Antibody Fv design against an SH3 domain-containing protein

The starting design is a 231-residue antibody Fv that has no well-defined position on its target in the model. The target is an SH3 domain-containing protein, possibly just one domain of it. All structures and binding effects here are calculated, and only experiments could confirm them.

Target sequence: MANSQYDSSWFTKQDGVFKLNTSIKLRTAPLTDAPIIATLNAGDEVKYDAFGYEKDGYVWIRQPRSNGYGYIATGETSNGKRVSSWGSFK

Starting design: VH: EVQLVQSGAEVKKPGASVKVSCKASGYTFTSFVIHWVRQAPGQGLEWIGGIVPLFGEPFYRRKFQGRVTMTADTSTSTVYMELSSLRSEDTAVYYCARKPPGRNPFAYWGQGTLVTVSS VL: DVQVTQSPSSLSASVGDRVTITCRSSESAYDPFGRIGLSWYLHKPGKAPQLLIYEASTRASGVPDRFSGSGSGTDFTLTISSLQPEDFATYYCQQYKDDIWTFGQGTKVEIK

This is the structural model for those sequences.
């Protein structure tokens, strides 16, 4: 199971859909230095099955893929709380 | 605590290859990218590339593509950087480095490995 | 490729002096979300680089408040308000953009 080690301790399972309002990079791990799988565009929708909050960083969502997972940052955090969003959750 | 411990100094001739190791401890090895940065004498720091240990998937600065190979051994929590077709300009201290989660860049560094290329 | 240039390349200063180092990039350090991929490091011979400032102006944990960063766009400044003996080192700015890490060529700060 690719990428499950990256998220097992700090991600919460929750299904949902995130619709981008700007371009966001889809990455192999919830890290801004992880390799890019694709660049997604405004209007794209991402089905996710988990999310994770960094203390002073980003809120990441996890996209199931046929071969593992993809991760996108959806907004910023401060003191464990979301302070911005780069799209909308359904 | 996070530690990155590198292999010892190497002396090589032009045209040879060198393989430097970086052993990680104090965190889940597969969870973080390991980067390599070098500094030639009298020169600044230069980013070489990195590797995602979980998949063994490296990525390189274009200048080094074709001469550098990075690999990871999850059983020993060790990353290797191999630089081939060595030239005198490759004489440098080579560092491995890791970014923490969030907004910080490289906060954790190995102690450095001097590679000397001389005829 | 992004090019990052520091000035000056070297300087001589006394303990207690205010020191200013400039970093200029060929491309904006801002990402599309307004975050700043610009950091500063201190590097002494025989030691690993040490992170000082990230996101242009945020001090890393444990870094004394005499170190400050400022700037925007392509032009950034590291200031040491009162130089201490342990501050004689080489300073690097670093830009992260489009998955590429680019260091400036460094600024050597010497005594006297």
């Amino acid at each position: 199971m690719a990428n499950s080690q990256y998220d097992s301790s700090w991600f919460t399972k929750q299904d949902g859909v995130f619709k981008l309002n700007t371009s966001i990079k889809l990455r192999t791990a919830p890290l801004t230095d992880a390799p890019i799988i694709a660049t997604l565009n405004a209007g794209d929708e991402v089905k996710y099955d988990a999310f994770g909050y960094e203390k002073d960083g980003y809120v990441w969502i996890r996209q199931p893929r046929s071969n593992g997972y993809g991760y996108i940052a959806t907004g910023e955090t401060s003191n464990g709380k979301r302070v911005s969003s780069w799209g909308s959750f359904k | 605590e996070v530690q990155l411990v590198q292999s010892g100094a190497e002396v090589k001739k032009p045209g040879a290859s060198v393989k430097v190791s970086c052993k990680a401890s104090g965190y889940t090895f597969t969870s973080f990218v390991i980067h390599w940065v070098r500094q030639a004498p009298g020169q600044g720091l230069e980013w070489i590339g990195g590797i995602v240990p979980l998949f063994g998937e490296p990525f390189y600065r274009r200048k080094f593509q074709g001469r550098v190979t990075m690999t990871a051994d999850t059983s020993t929590s060790t990353v290797y950087m191999e630089l081939s077709s060595l030239r005198s300009e490759d004489t440098a201290v080579y560092y491995c480095a890791r970014k923490p989660p969030g907004r910080n860049p490289f906060a954790y560094w190995g102690q450095g490995t001097l590679v000397t290329v001389s005829s | 490729d992004v090019q990052v240039t520091q000035s000056p390349s070297s300087l001589s200063a006394s303990v207690g002096d205010r020191v200013t180092i400039t970093c200029r990039s060929s491309e904006s350090a801002y990402d599309p979300f307004g975050r700043i991929g610009l950091s500063w490091y201190l590097h002494k011979p025989g030691k690993a680089p040490q992170l000082l400032i990230y996101e242009a102006s945020t001090r890393a944990s444990g870094v004394p408040d005499r170190f400050s960063g400022s700037g925007s766009g392509t032009d950034f400044t590291l200031t040491i308000s009162s130089l201490q003996p342990e501050d004689f080192a080489t300073y690097y700015c670093q830009q992260y953009k489009d998955d590429i890490w680019t260091f400036g060529q460094g600024t050597k700060v010497e005594i006297k």

HC and LC mark the antibody's heavy and light chains. Numbering runs sequentially along each chain shown.

Variant 1. HC P101→L replaces a CDR-H3 proline whose contacts cannot be assigned in the starting design. Here the mutation raises predicted binding. The Fv now takes up a defined position, with HC L101 against target E54. Leucine may help by reaching the glutamate's carbon stem, or by freeing a backbone that proline constrains. The mutation is kept.

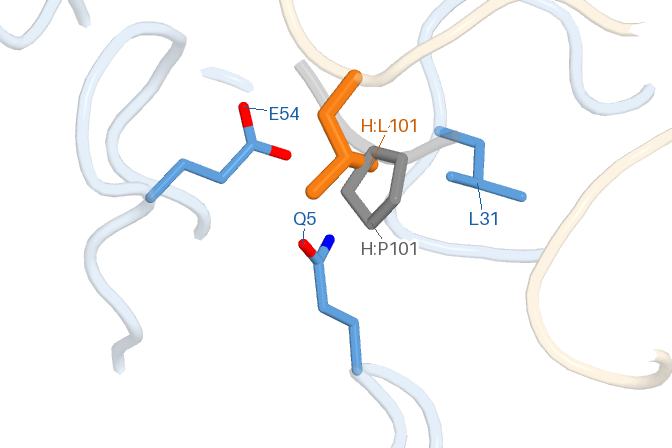
HC P101→L near target Q5, L31 and E54, with the old side chain gray, the new one orange and target residues blue. In every panel, a dashed line is a polar contact in that particular model; the discussion ignores those that don't recur across predictions.

Variant 2. HC V33→M in CDR-H1 is paired with LC Y96→R in CDR-L3. The valine rests against target D33, and the tyrosine hydrogen-bonds to the backbone of target T32. When both enter the best design so far, modelled binding is weakened. The Fv loses its defined position, perhaps because one or both long side chains fit poorly against this target loop. Neither is kept.

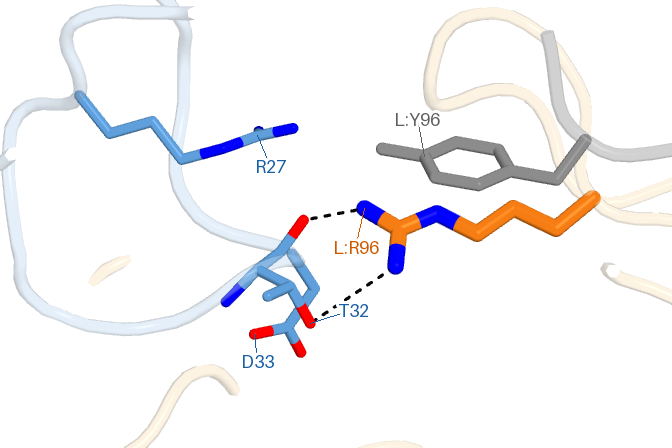
LC Y96→R near target R27, T32 and D33.

Variant 3. HC F32→V shrinks a CDR-H1 residue that only grazes target L31. With this mutation, the Fv is predicted to bind far less readily. No reliable placement remains, which so light a contact does not explain. The ring may support the shape of its own loop. HC F32 stays.

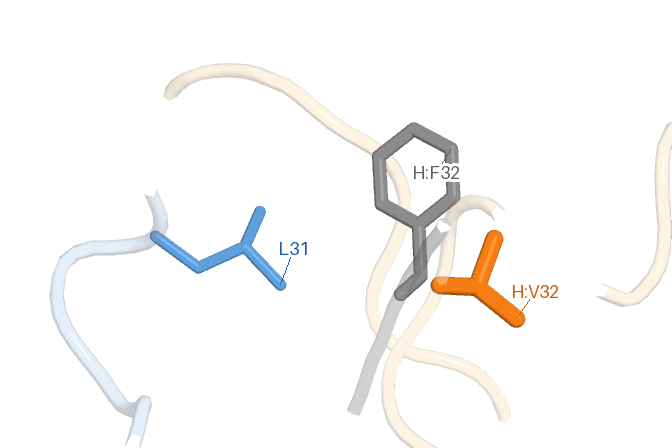
HC F32→V beside target L31.

Variant 4. HC S31→E in CDR-H1 comes with HC V52→I in CDR-H2. The serine brushes target Y6 and L31, while the valine lies against target Y6 and P35. Should both be made, recognition is expected to improve. HC E31 meets target Y6 with close packing and a backbone hydrogen bond, and HC I52 covers target A34 and P35. HC G102 also gains a backbone hydrogen bond to target E54. Isoleucine's extra carbon plausibly suits the nonpolar patch, but either mutation could be responsible. Both are carried forward.

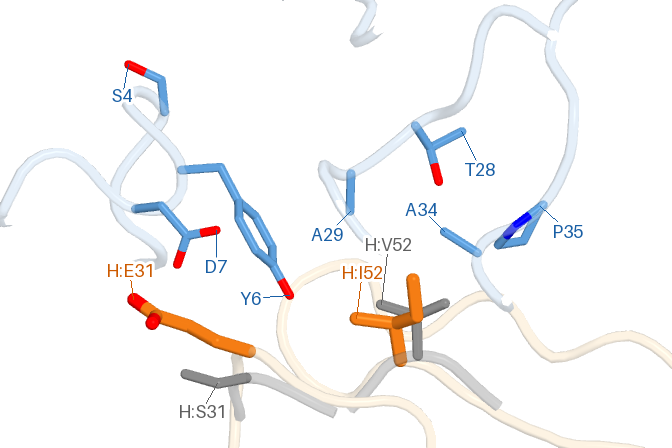
HC S31→E and HC V52→I with target residues including Y6, A34 and P35.

Variant 5. HC G102→K adds a long, charged side chain where CDR-H3 makes that backbone bond to target E54. Here the mutation sharply lowers predicted binding. The Fv no longer settles in one place, although target E54 and D56 might seem to welcome a positive charge. The loop probably needs glycine's small size or backbone freedom, and the lysine is dropped.

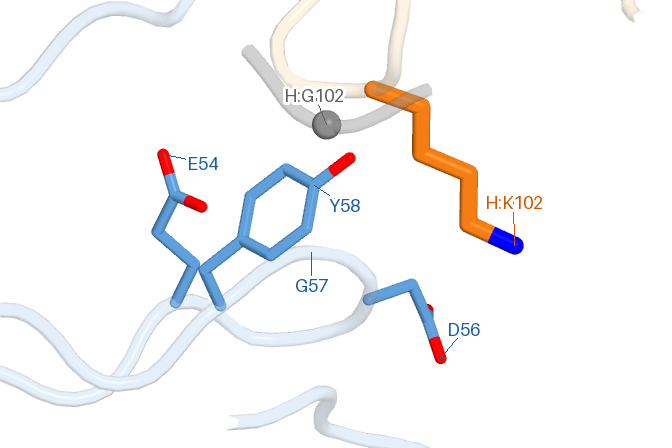
HC G102→K near target E54, D56, G57 and Y58.

Variant 6. HC G102→A changes the same glycine, and LC R35→Q replaces a CDR-L1 arginine that lies against target E76 in a salt bridge. When the pair is introduced, computed binding is greatly weakened. HC A102 lacks the bond to target E54 and only skims target T32, D56 and G57. LC Q35 hydrogen-bonds to target Y58, and LC D99 to the backbone of target I36. These gains apparently fail to offset the lost glycine, the lost salt bridge or both. Neither mutation is kept.

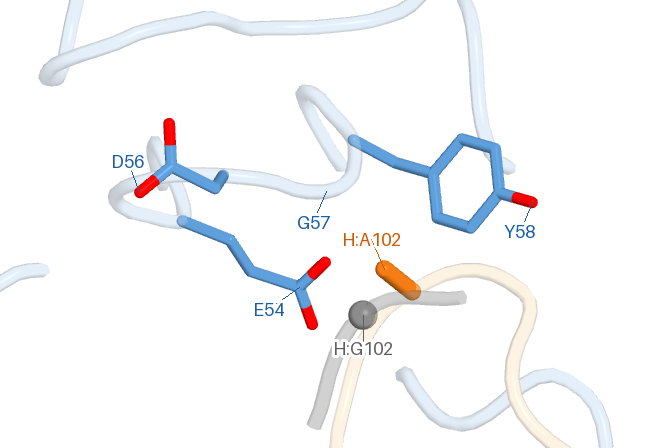
HC G102→A near target E54, D56, G57 and Y58.

Variant 7. HC K99→R alters a CDR-H3 lysine that hydrogen-bonds to target T32 and leans on target D33. With arginine, the modelled Fv binds much less readily. Its placement becomes uncertain even though the charge is preserved, suggesting that the broad guanidinium group cannot fit where lysine's compact amine does. HC K99 stays.

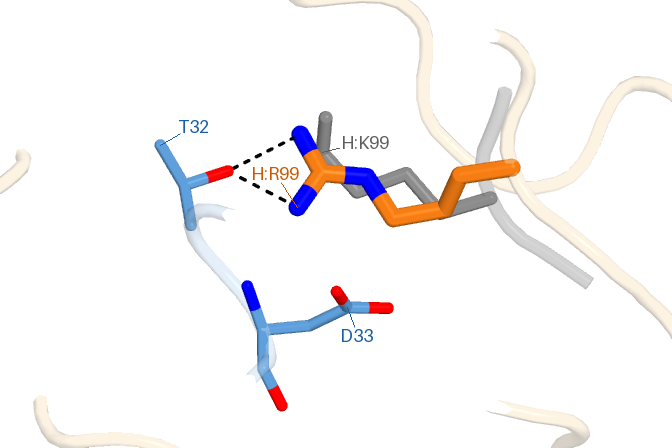
HC K99→R beside target T32 and D33.

Variant 8. LC D98→Q changes a CDR-L3 aspartate that forms a salt bridge with target K25. Should it be made, recognition is predicted to deteriorate. Glutamine makes only marginal contact with the lysine, and HC E31 loses its backbone bond to target Y6. The missing negative charge is the likeliest cause. The mutation is discarded.

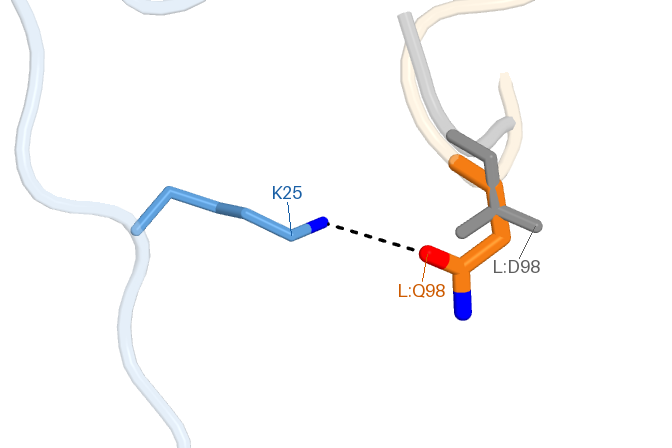
LC D98→Q beside target K25.

Variant 9. HC K99→Y and LC D98→G replace the lysine at target T32 and D33 and the aspartate paired with target K25. Here the mutations lower computed binding by a wide margin. No dependable arrangement of the complex emerges. A bulky ring at the lysine's site and the loss of a charge pair could both contribute. Neither is retained.

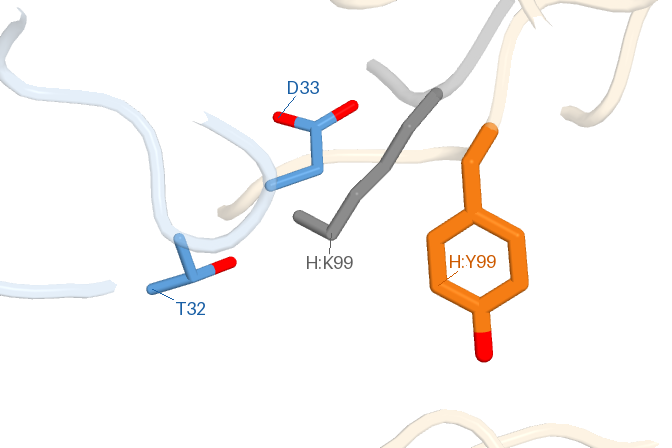
HC K99→Y, laid onto the earlier design's pose, beside target T32 and D33.

Variant 10. LC R35→H exchanges the arginine that forms a salt bridge with target E76. When it enters the best design so far, predicted binding is weakened. Histidine still rests on target E76, but with a hydrogen bond in place of the salt bridge. LC D99 gains contacts with target P35 and I36, while HC E31 loses its bond to target Y6 and HC F55 leaves target T28. A shorter, mostly neutral side chain is probably a poorer partner for the glutamate. LC R35 stays.

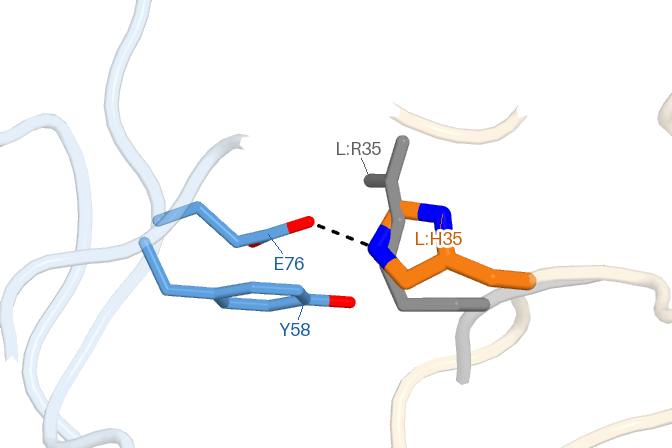
LC R35→H near target Y58 and E76.

Variant 11. HC G102→Y accompanies LC Y96→S. The glycine has its backbone bond to target E54, and the original tyrosine bonds to the backbone of target T32. So changed, the Fv is expected to bind far less readily. It cannot be placed reliably. Crowding in CDR-H3 and a gap in CDR-L3 are both plausible, and this pair cannot separate them. Both are dropped.

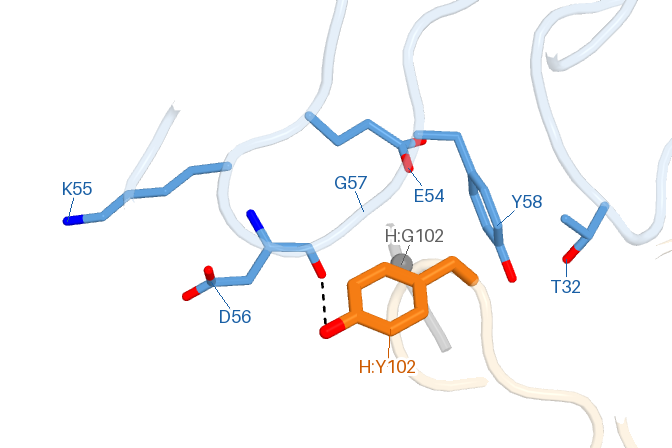
HC G102→Y among target T32, E54, K55, D56, G57 and Y58.

Variant 12. LC P32→E replaces a CDR-L1 proline that just reaches target T22. Should it be made, modelled recognition improves. LC E32 lies against target K25, and LC D99 gains a hydrogen bond to the backbone of target I36. That bond also appears in variants 6 and 10, so it is no guarantee of improvement. An acid near the lysine probably helps, although no salt bridge is seen between them. The mutation is kept.

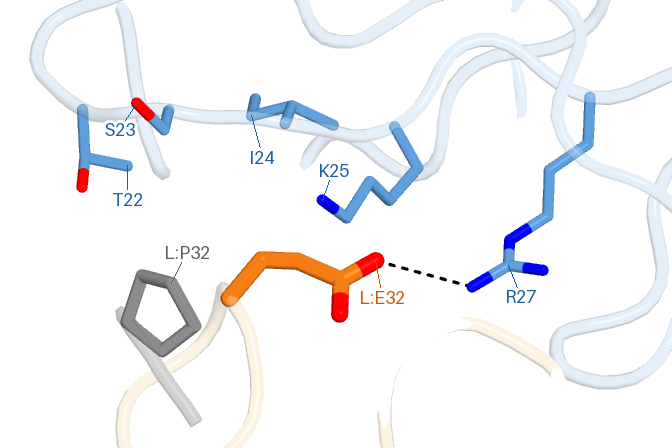
LC P32→E near target T22, S23, I24, K25 and R27.

Variant 13. LC Y96→S, now on its own, shortens the residue bonded to the backbone of target T32. Here the mutation greatly lowers predicted binding. Serine makes no lasting contact with the target. It has a hydroxyl too, but presumably lacks the ring's reach and bulk. LC Y96 stays.

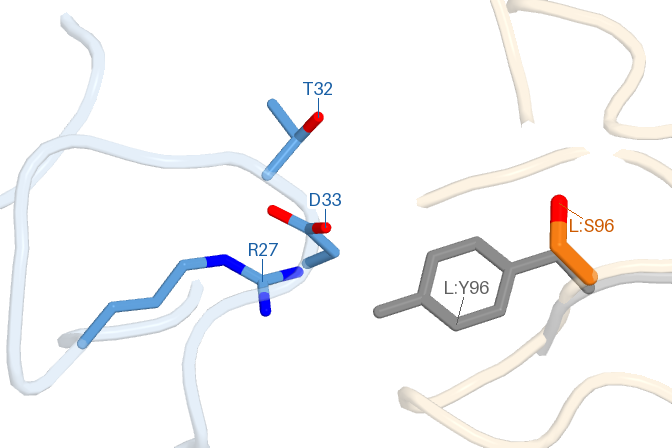
LC Y96→S near target R27, T32 and D33.

Variant 14. HC L54→E changes a CDR-H2 leucine resting on target Y6, and LC Y96→F removes the hydroxyl from the tyrosine bonded to target T32. When both are introduced, computed binding is weakened. HC E54 hydrogen-bonds to target S4 and lies against target S4 and Y6. LC F96 contacts target D33 but lacks the tyrosine's hydrogen bond. The cost may come from that loss or from placing a charge against an aromatic ring. Neither is kept.

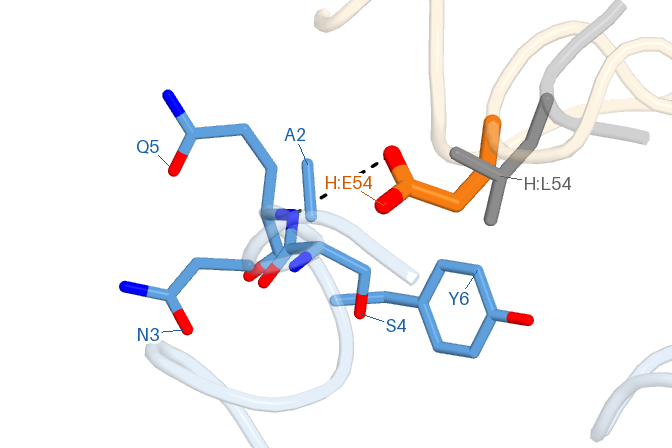
HC L54→E near target A2, N3, S4, Q5 and Y6.

Variant 15. HC L54→P comes with HC G102→S. The leucine rests on target Y6, while the glycine by now only skims target T32, E54, D56, G57 and Y58. With this pair, the Fv is predicted to bind less readily. Proline still meets target Y6, and serine hydrogen-bonds to target E54 and contacts target Y58, but HC F32 loses its packing against target L31. Either mutation may shift a loop enough to outweigh the new contacts. Both are discarded.

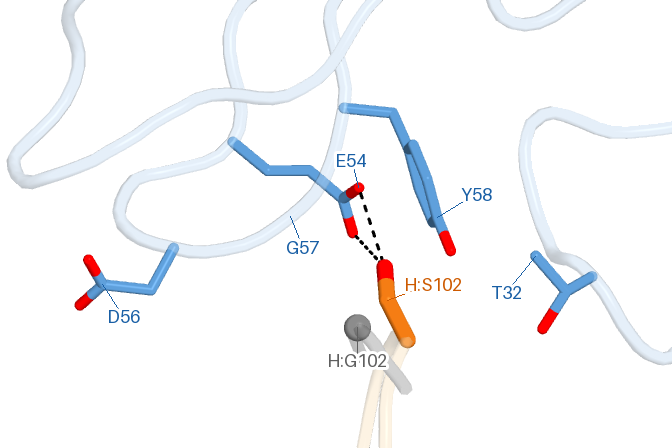
HC G102→S near target T32, E54, D56, G57 and Y58.

The best design overall is variant 12, which carries HC S31→E, HC V52→I, HC P101→L and LC P32→E. Its predicted binding is far better than that of the starting design, and its interface is modelled with moderate confidence.

Final design: VH: EVQLVQSGAEVKKPGASVKVSCKASGYTFTEFVIHWVRQAPGQGLEWIGGIIPLFGEPFYRRKFQGRVTMTADTSTSTVYMELSSLRSEDTAVYYCARKPLGRNPFAYWGQGTLVTVSS VL: DVQVTQSPSSLSASVGDRVTITCRSSESAYDEFGRIGLSWYLHKPGKAPQLLIYEASTRASGVPDRFSGSGSGTDFTLTISSLQPEDFATYYCQQYKDDIWTFGQGTKVEIK

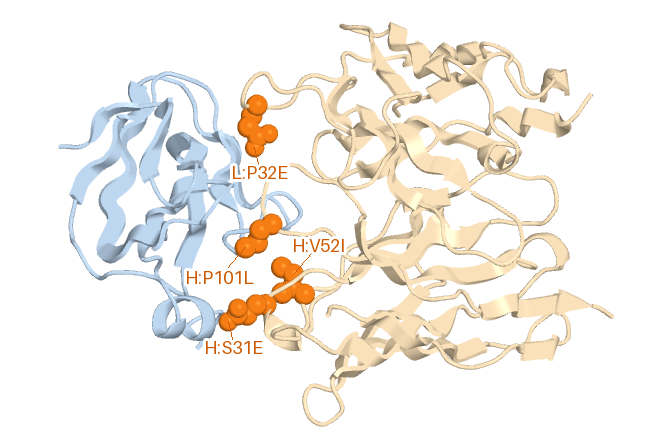
The final complex, with the target pale blue, the Fv pale orange and side chains that differ from the start as orange spheres.

The predictions favor a close polar fit around target T32 and D33. HC K99 and LC Y96 hydrogen-bond to the threonine, while HC H35 bonds to the aspartate and HC V33 rests against it. Shape appears to matter as much as chemistry here, since arginine at HC 99 and serine at LC 96 each carry a large predicted cost.

Around this site, the predictions favor complementary charges. Acidic LC E32, D98 and D99 face target K25 and R27, and the arginines LC R35 and HC R103 pair with target E76. Nonpolar side chains supply most of the packing: HC I52 and F59 around target P35, HC F32 on target L31, HC F55 on target N3, T28 and A29, HC L101 on target E54, and LC F33 on target I24 and W86. HC L54 and E31 share target Y6.

The modelled results argue against neutralizing LC R35 or D98, shrinking HC F32 or LC Y96, and replacing HC K99. They also favor glycine at HC 102, where every variant with a side chain fares worse, although only lysine is tested alone.